Nanobody substitutions against a PadR-family regulator

The binder covers a mostly helical surface of a PadR-family transcriptional regulator from Bacillota, along with a neighbouring loop and strand. All structures and binding outcomes here are computed predictions, not measurements.

Target sequence: MSTSQMLKGILEGCLLAIISEGEIYGYEMSEKLAKYGFTMASEGSIYPLLIRMQKEGLITSVMKESPSGPKRKYYTLTEKGEEVT

Starting nanobody (VHH): QLQLVETGGGLVKPGGSLRLSCVVSGFSLILYIMAWVRQAPGKELEWVSSILALYGDTYYEDSVKGRFTISTDNAKNTLYLQMSSLKPEDTAVYYCARGATPDITIVESYAHWGQGTQVTVSS

Folding the sequences together gives this model.
């Protein structure tokens, strides 16, 4: 198993857990990952995982107005995503 | 520091083929959305193709489907675009770019660009 494959599995699990706590957008996810000790996961490296998990039906997204910023894509678990969390 | 360097452009006749390369340093391309974006003379930037190398997922703009193939050599940290059945309308500067948001098909979602390589398709 390669280092990239291990990082993929760990990050996917962490992102699902973070999303299960409530509706969230990508920047906030990156911040939470950093707080949990995943400082090597830069803001851009979570998006392939989010795209894939959405394609697999684990998460869904909606564009929402942010209180003090531009519209952002917020993610939540689907029923299928809740079953694997 | 991040570097993306495109090579492989040139002059080719309609129906011809070219392979573009983008050597990346300063980050591992397997962890990011990577793309080819082009700009024809006097036109806006146009998204061409993207790859999520970690999963092997590829995406193509409709006009290039079946003619262009995006791929990576992860050990060499290199992104490729194999172009075949080239048409005059494919004439453009082709850029290698790294994604910064999850919107794969939107040029604005890409940050960190190479200098570009010119592709000219002419009789």
């Amino acid at each position: 198993m390669s280092t990239s494959q291990m990082l993929k599995g760990i990050l996917e699990g962490c992102l699902l857990a973070i999303i299960s706590e409530g509706e969230i957008y990508g920047y906030e996810m990156s911040e939470k990952l950093a707080k949990y000790g995943f400082t090597m996961a830069s803001e851009g490296s979570i998006y392939p995982l989010l795209i894939r998990m959405q394609k697999e039906g684990l998460i869904t997204s909606v564009m929402k107005e942010s209180p003090s910023g531009p519209k952002r894509k917020y993610y939540t678990l689907t029923e299928k995503g809740e079953e694997v969390t | 520091q991040l570097q993306l360097v495109e090579t492989g452009g040139g002059l080719v006749k309609p129906g011809g083929s070219l392979r573009l390369s983008c050597v990346v340093s300063g980050f591992s391309l397997i962890l990011y959305i990577m793309a080819w974006v082009r700009q024809a003379p006097g036109k806006e930037l146009e998204w061409v193709s993207s790859i999520l190398a970690l999963y092997g997922d590829t995406y193509y703009e409709d006009s290039v489907k079946g003619r262009f193939t995006i791929s990576t050599d992860n050990a060499k940290n290199t992104l490729y675009l194999q172009m075949s059945s080239l048409k005059p309308e494919d004439t453009a500067v082709y850029y290698c770019a790294r994604g910064a948001t999850p919107d794969i098909t939107i040029v604005e979602s890409y940050a960190h660009w190479g200098q570009g390589t010119q592709v000219t398709v002419s009789s």

Numbering runs sequentially along each chain and follows no antibody scheme. At the start, binder I33, L52 and I104 gather around the nonpolar target residues P48 and I51. Around this patch, binder Y32 and Y55 hydrogen-bond to target S42 and E12 respectively, binder D57 pairs with target R52 and K55, and binder D103 pairs with target K73.

1. The first design is L31F/A100K/T101D. In CDR1, L31 grazes target L7, G44, S45 and P48; in CDR3, A100 and T101 brush target Y47, and A100 also E43. The model suggests that these substitutions enhance binding, and all three are carried forward. F31 rests against target S4, L7 and M40, while K100 and D101 remain peripheral. The larger ring plausibly fills space that leucine leaves open, though its contribution is not isolated.

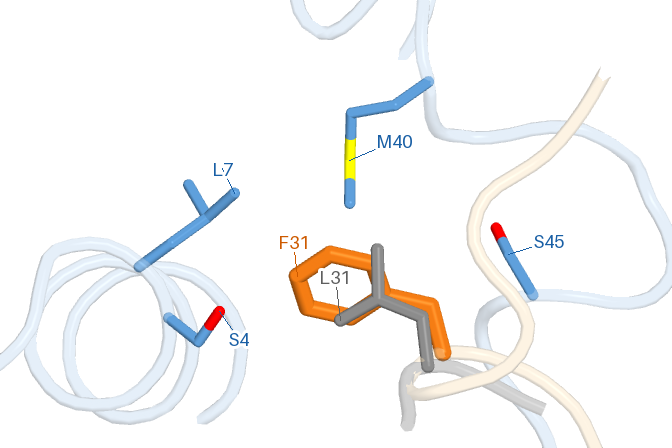
L31F beside target S4, L7, M40 and S45, with the old side chain gray, the new one orange and target residues blue. The close-ups each come from a single predicted structure, whose polar contacts are dashed; the discussion ignores those that don't recur across predictions.

2. F31M/K100A replaces the ring lying against target S4, L7 and M40 and the lysine skimming target Y47. The predicted effect on binding is strongly detrimental, so design 1 remains the best design so far. No reliable binding pose emerges. Flexible methionine may be a poor stand-in for a flat ring, but either substitution could be responsible.

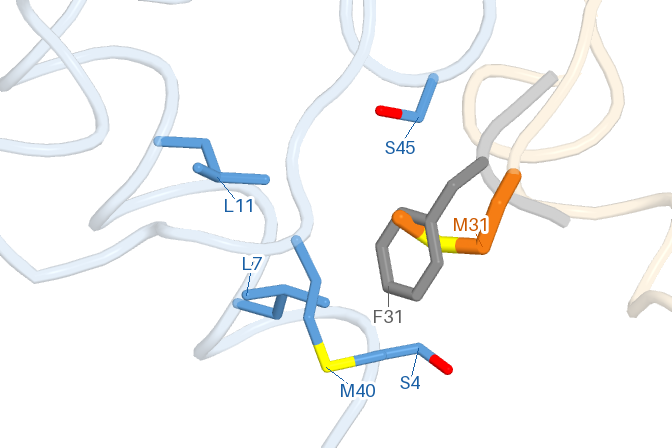
F31M with target S4, L7, L11, M40 and S45.

3. G99L/D103E alters CDR3, where G99 lightly touches target G44 and D103 forms a salt bridge with target K73. With this pair, predicted affinity falls sharply, and neither is kept. The model cannot place the binder with confidence. Since glutamate preserves the charge, crowding or reshaping of the loop by leucine is a reasonable suspicion.

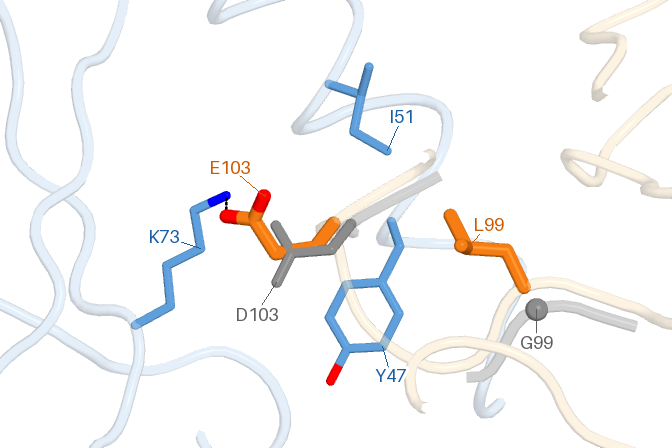
G99L and D103E near target Y47, I51 and K73.

4. I30L/I106T changes a CDR1 residue that grazes target S4 and a CDR3 residue with no persistent target contact. In this variant, the binder's modelled hold is about unchanged, and design 1 stays. L30 and T106 engage no more than their predecessors. The bridge from binder D103 to target K73 disappears, suggesting that it is not indispensable here.

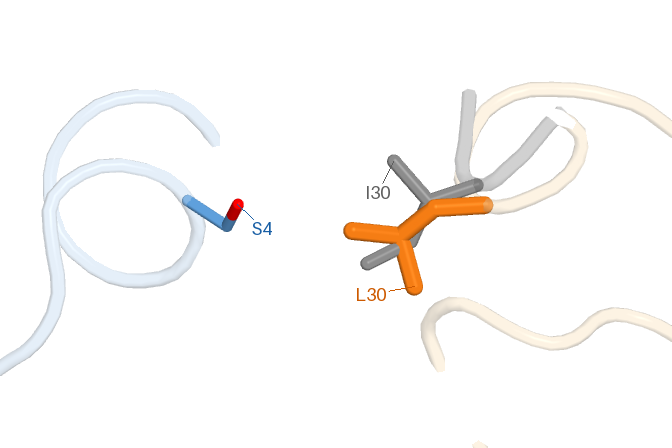
I30L next to target S4.

5. Y32G/Y55M replaces two tyrosines. Y32 in CDR1 hydrogen-bonds to target S42 and covers G44 and S45; Y55 in CDR2 hydrogen-bonds to target E12 and lies against K8, P48, L49 and R52. In prediction, the pair seems to hurt binding badly and is dropped. No dependable complex results, perhaps because both rings and their hydrogen-bonding hydroxyls go at once.

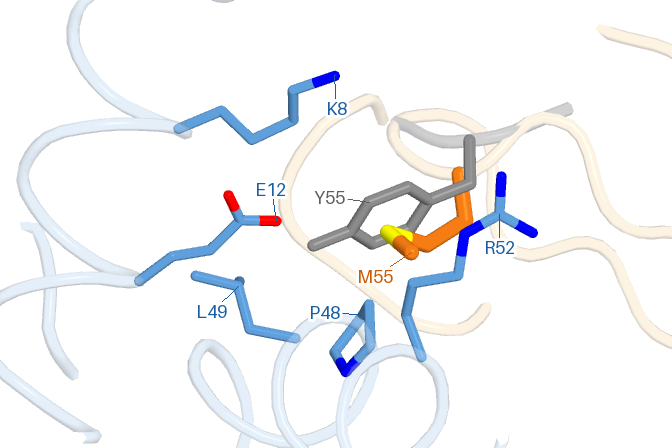
Y55M laid onto the earlier design's pose, with target K8, E12, P48, L49 and R52.

6. I30R/L54F enlarges I30, at the fringe of target S4, and CDR2's L54, which sits against target K8 and L49. According to the model, this likely diminishes binding greatly, and design 1 stands. The pose is uncertain. Arginine might be unwelcome near target K8, or phenylalanine too bulky for the leucine's place.

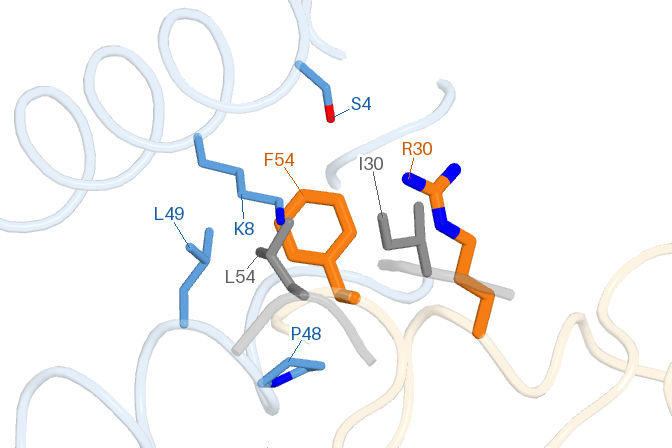
I30R and L54F with target S4, K8, P48 and L49.

7. D101Q/I104D removes a charge that brushes target Y47 and adds one where I104 meets target I51. The computed effect is highly unfavorable, and the pair is discarded. There is no trustworthy structure to inspect, but pressing a carboxylate against isoleucine would cost it water without supplying a polar partner.

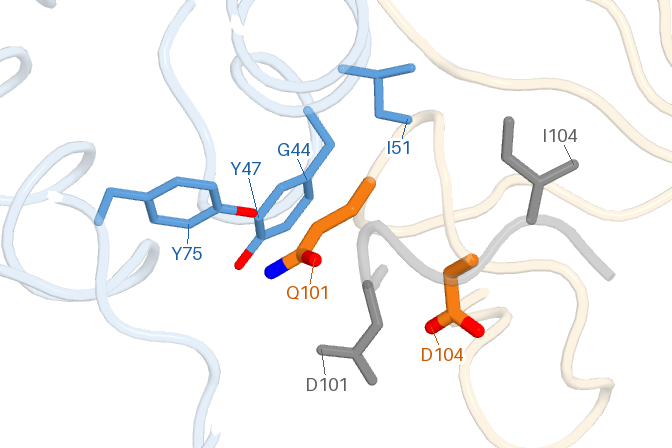
D101Q and I104D laid onto the earlier design's pose, with target G44, Y47, I51 and Y75.

8. P102D/A111D adds two acids to CDR3. P102 lies against target Y47, I51 and K73, while A111 has no lasting contact. Predicted affinity rises, making this the best design so far. D102 retains the proline's contacts and adds a salt bridge to target K73 and a hydrogen bond to Y75, while binder D101 settles against target Y47. These interactions probably explain the gain, although D111, still without steady contact, could help indirectly.

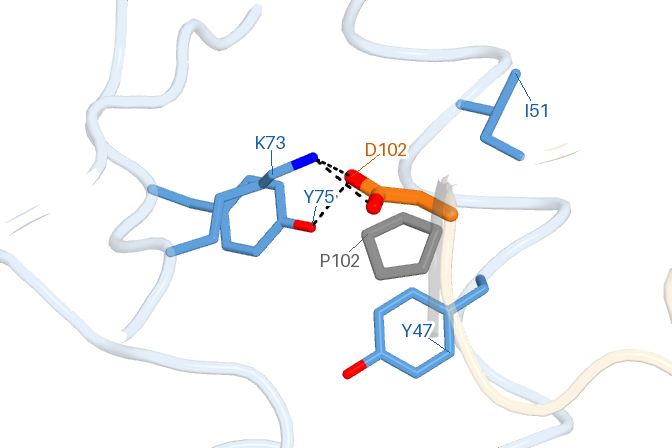
P102D among target Y47, I51, K73 and Y75.

9. F31S/Y55W shrinks F31, now against target S4 and L7, and enlarges Y55, which bonds to target E12 amid K8, P48, L49 and R52. This variant's predicted hold is far weaker, so design 8 is retained. No convincing pose is found. Serine offers little nonpolar surface and tryptophan lacks tyrosine's hydroxyl, so both are plausible causes.

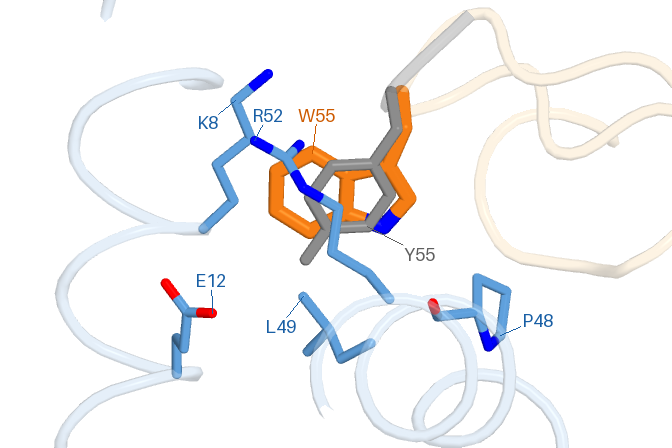
Y55W with target K8, E12, P48, L49 and R52.

10. G99R/K100S/D102L reworks CDR3. G99 and K100 skim target G44, K100 also Y47, and D102 engages target Y47, I51, K73 and Y75. The combination seems very harmful to modelled binding and is set aside. The binder's placement is unresolved. Leucine cannot make the aspartate's polar bonds, and arginine may crowd the loop.

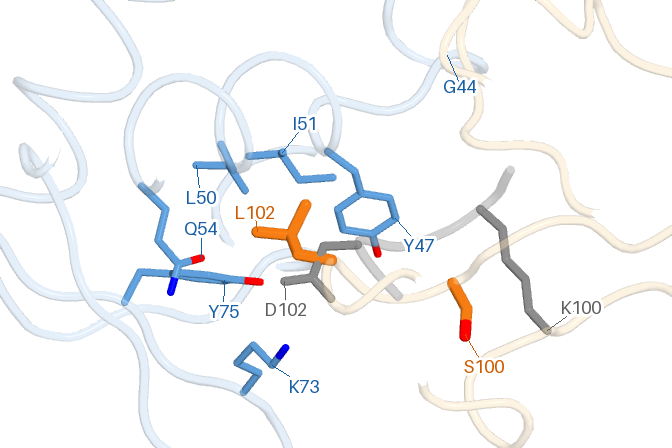
D102L and K100S with target G44, Y47, I51, K73 and Y75.

11. I33Y/D101V changes CDR1's I33, seated on target P48 and I51, and D101, seated on target Y47. From what the model says, binding likely drops steeply, leaving design 8 in place. With no settled pose, one can only infer that tyrosine is too large for this central position, or that valine suits the loop less than aspartate.

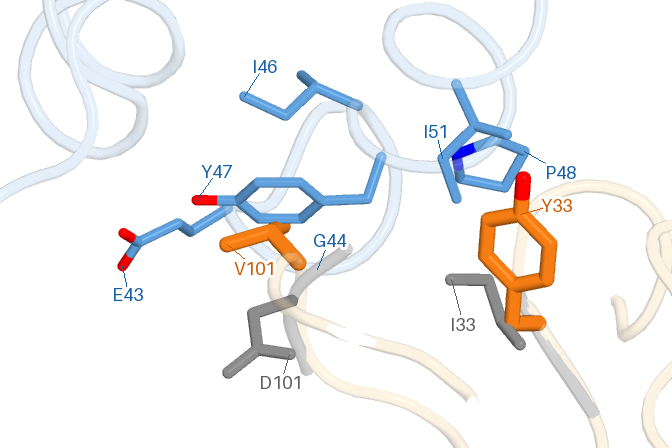
I33Y and D101V laid onto the earlier design's pose, with target G44, Y47, P48 and I51.

12. G99R/D102L again replaces the glycine near target G44 and the aspartate bonded to target K73 and Y75, this time leaving K100. The predicted effect is severely detrimental, and the pair is rejected. Again the complex is poorly defined. K100S is therefore not needed for the loss seen in design 10, though the other two substitutions remain unseparated.

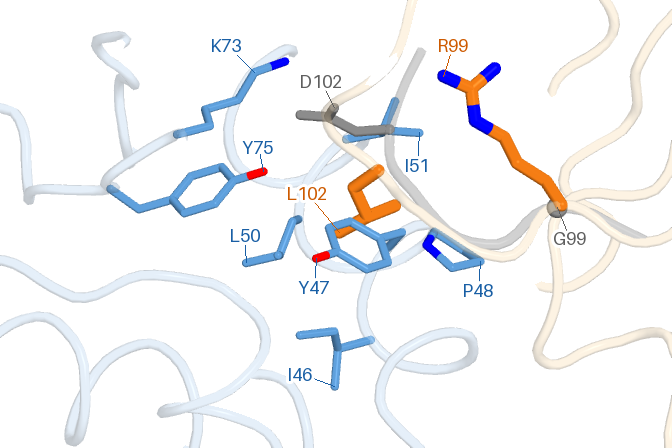
G99R and D102L laid onto the earlier design's pose, with target Y47, I51, K73 and Y75.

13. S28P/D57E changes CDR1's S28, which makes no steady contact, and lengthens the CDR2 acid that bridges target R52 and K55. Through these substitutions, computed affinity rises, and both are kept. E57 holds both salt bridges and also lies against target K55. Its extra reach may help, or P28, still off the interface, may stiffen CDR1.

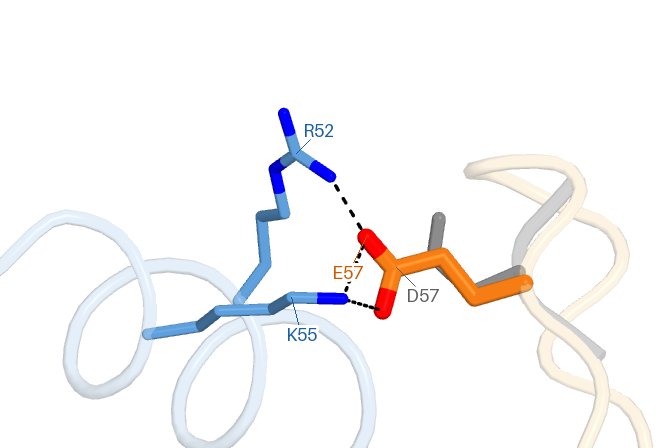
D57E with target R52 and K55.

14. D101Y alone replaces the aspartate resting on target Y47. In this variant, the expected hold on the target is much weaker, and design 13 remains the best design so far. Y101 only grazes target Y47, and binder I104 loses its contact with target I51. The bulkier, uncharged side chain appears to disturb how CDR3 sits, rather than stacking ring on ring.

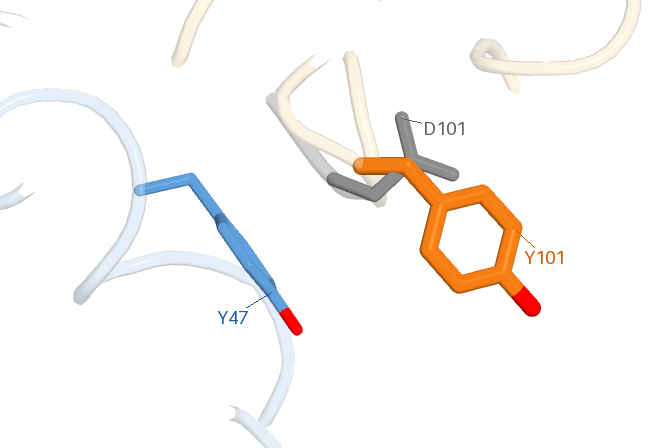
D101Y beside target Y47.

15. E57Q/K100W/D102F removes three charges: E57 pairs with target R52 and K55, K100 brushes target Y47, and D102 bonds to target K73 and Y75. The set seems to hurt predicted binding severely and is not adopted. No credible pose remains. Losing salt bridges in two loops is a likely cause, with tryptophan's bulk another possibility.

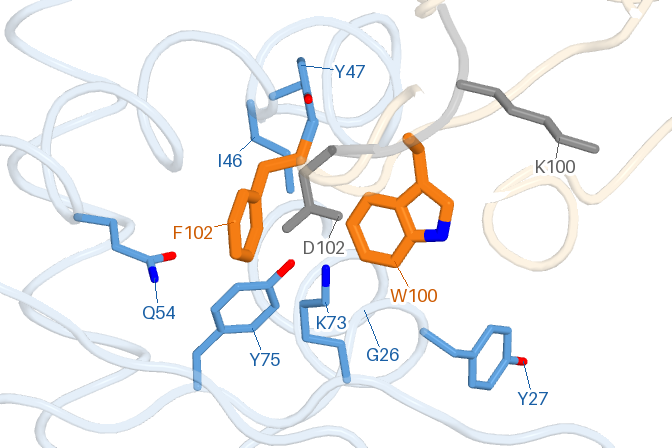
D102F and K100W with target Y27, Y47, Q54, K73 and Y75.

16. L52E puts an acid in CDR2, where leucine covers target P48 and I51. The model indicates greatly diminished binding, so leucine stays. Although the variant cannot be positioned reliably, the loss belongs to this one substitution, and it probably reflects the cost of burying a charge against nonpolar side chains.

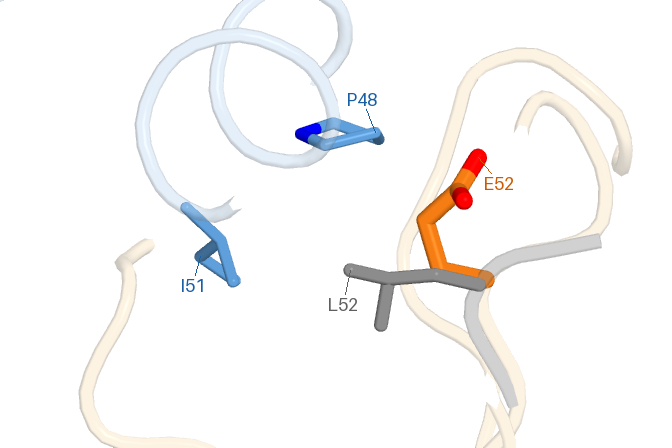
L52E with target P48 and I51.

17. I30E puts an acid in CDR1, where isoleucine just reaches target S4. The predicted effect is favorable, and this becomes the best design so far. E30 hydrogen-bonds to target S4. Glutamate seems to turn a marginal contact into a specific polar one, which the leucine of design 4 cannot do.

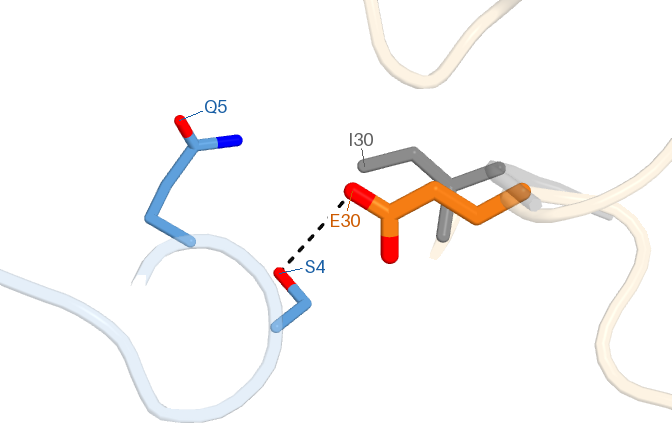
I30E beside target S4 and Q5.

18. K100A/D103I replaces the lysine skimming target Y47 and an aspartate paired with target K73. The binder's modelled hold is weaker, and neither is kept. A100 still brushes target Y47, while I103 merely grazes target K73. Binder L54 and D101 also lose their packing against target L49 and Y47 respectively. Since design 4 tolerates losing the same bridge, the missing charge or this wider loosening may matter more than the bridge itself.

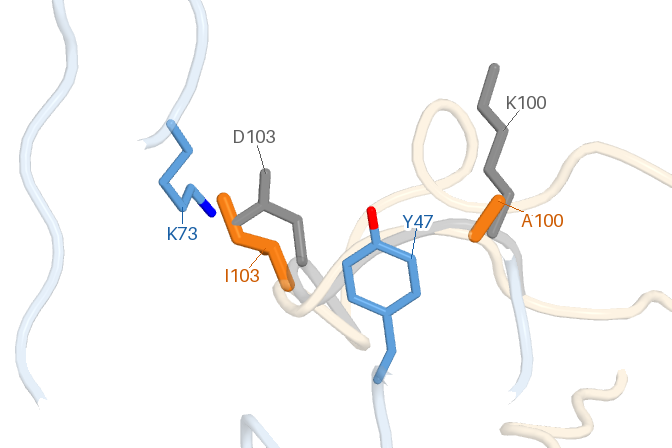
K100A and D103I with target Y47 and K73.

The best design overall is design 17, carrying S28P/I30E/L31F/D57E/A100K/T101D/P102D/A111D. It is predicted to bind far better than the starting nanobody, with moderate confidence in the modelled interface.

Final sequence: QLQLVETGGGLVKPGGSLRLSCVVSGFPLEFYIMAWVRQAPGKELEWVSSILALYGETYYEDSVKGRFTISTDNAKNTLYLQMSSLKPEDTAVYYCARGKDDDITIVESYDHWGQGTQVTVSS

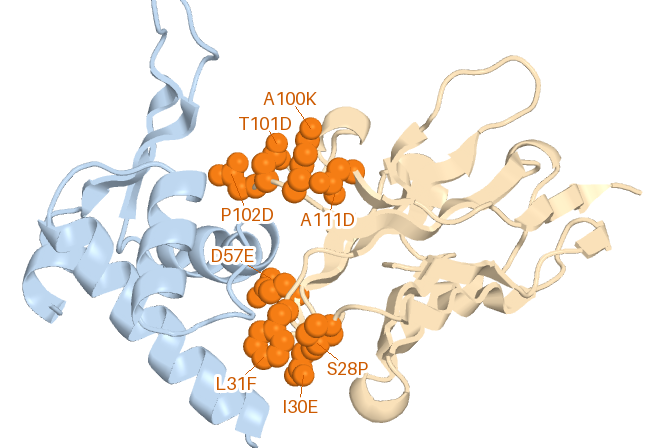
The whole final complex, with the target pale blue, the binder pale orange and side chains that differ from the start as orange spheres.

The predictions favor a nonpolar centre with an acidic rim. At the centre, binder I33, L52 and I104 present aliphatic side chains to the target's P48 and I51 patch, and binder L54 covers target K8 and L49. Aromatic residues flank them: F31 against target S4 and L7, and Y32 and Y55 bonding to target S42 and E12. On the rim, the favored acids each have a partner: E30 with target S4, E57 with target R52 and K55, D102 with target K73 and Y75, and D103 with target K73. Beside target Y47, the small D101 is preferred.

The clearest things to avoid, each tested alone, are an acid at binder position 52 and tyrosine at 101. The predictions also disfavor designs that enlarge binder G99, I33 or L54, replace the aromatics at 31, 32 or 55, put an acid at 104, or neutralize 57, 102 or 103. Those cautions come from combined substitutions, so each position's share is less certain.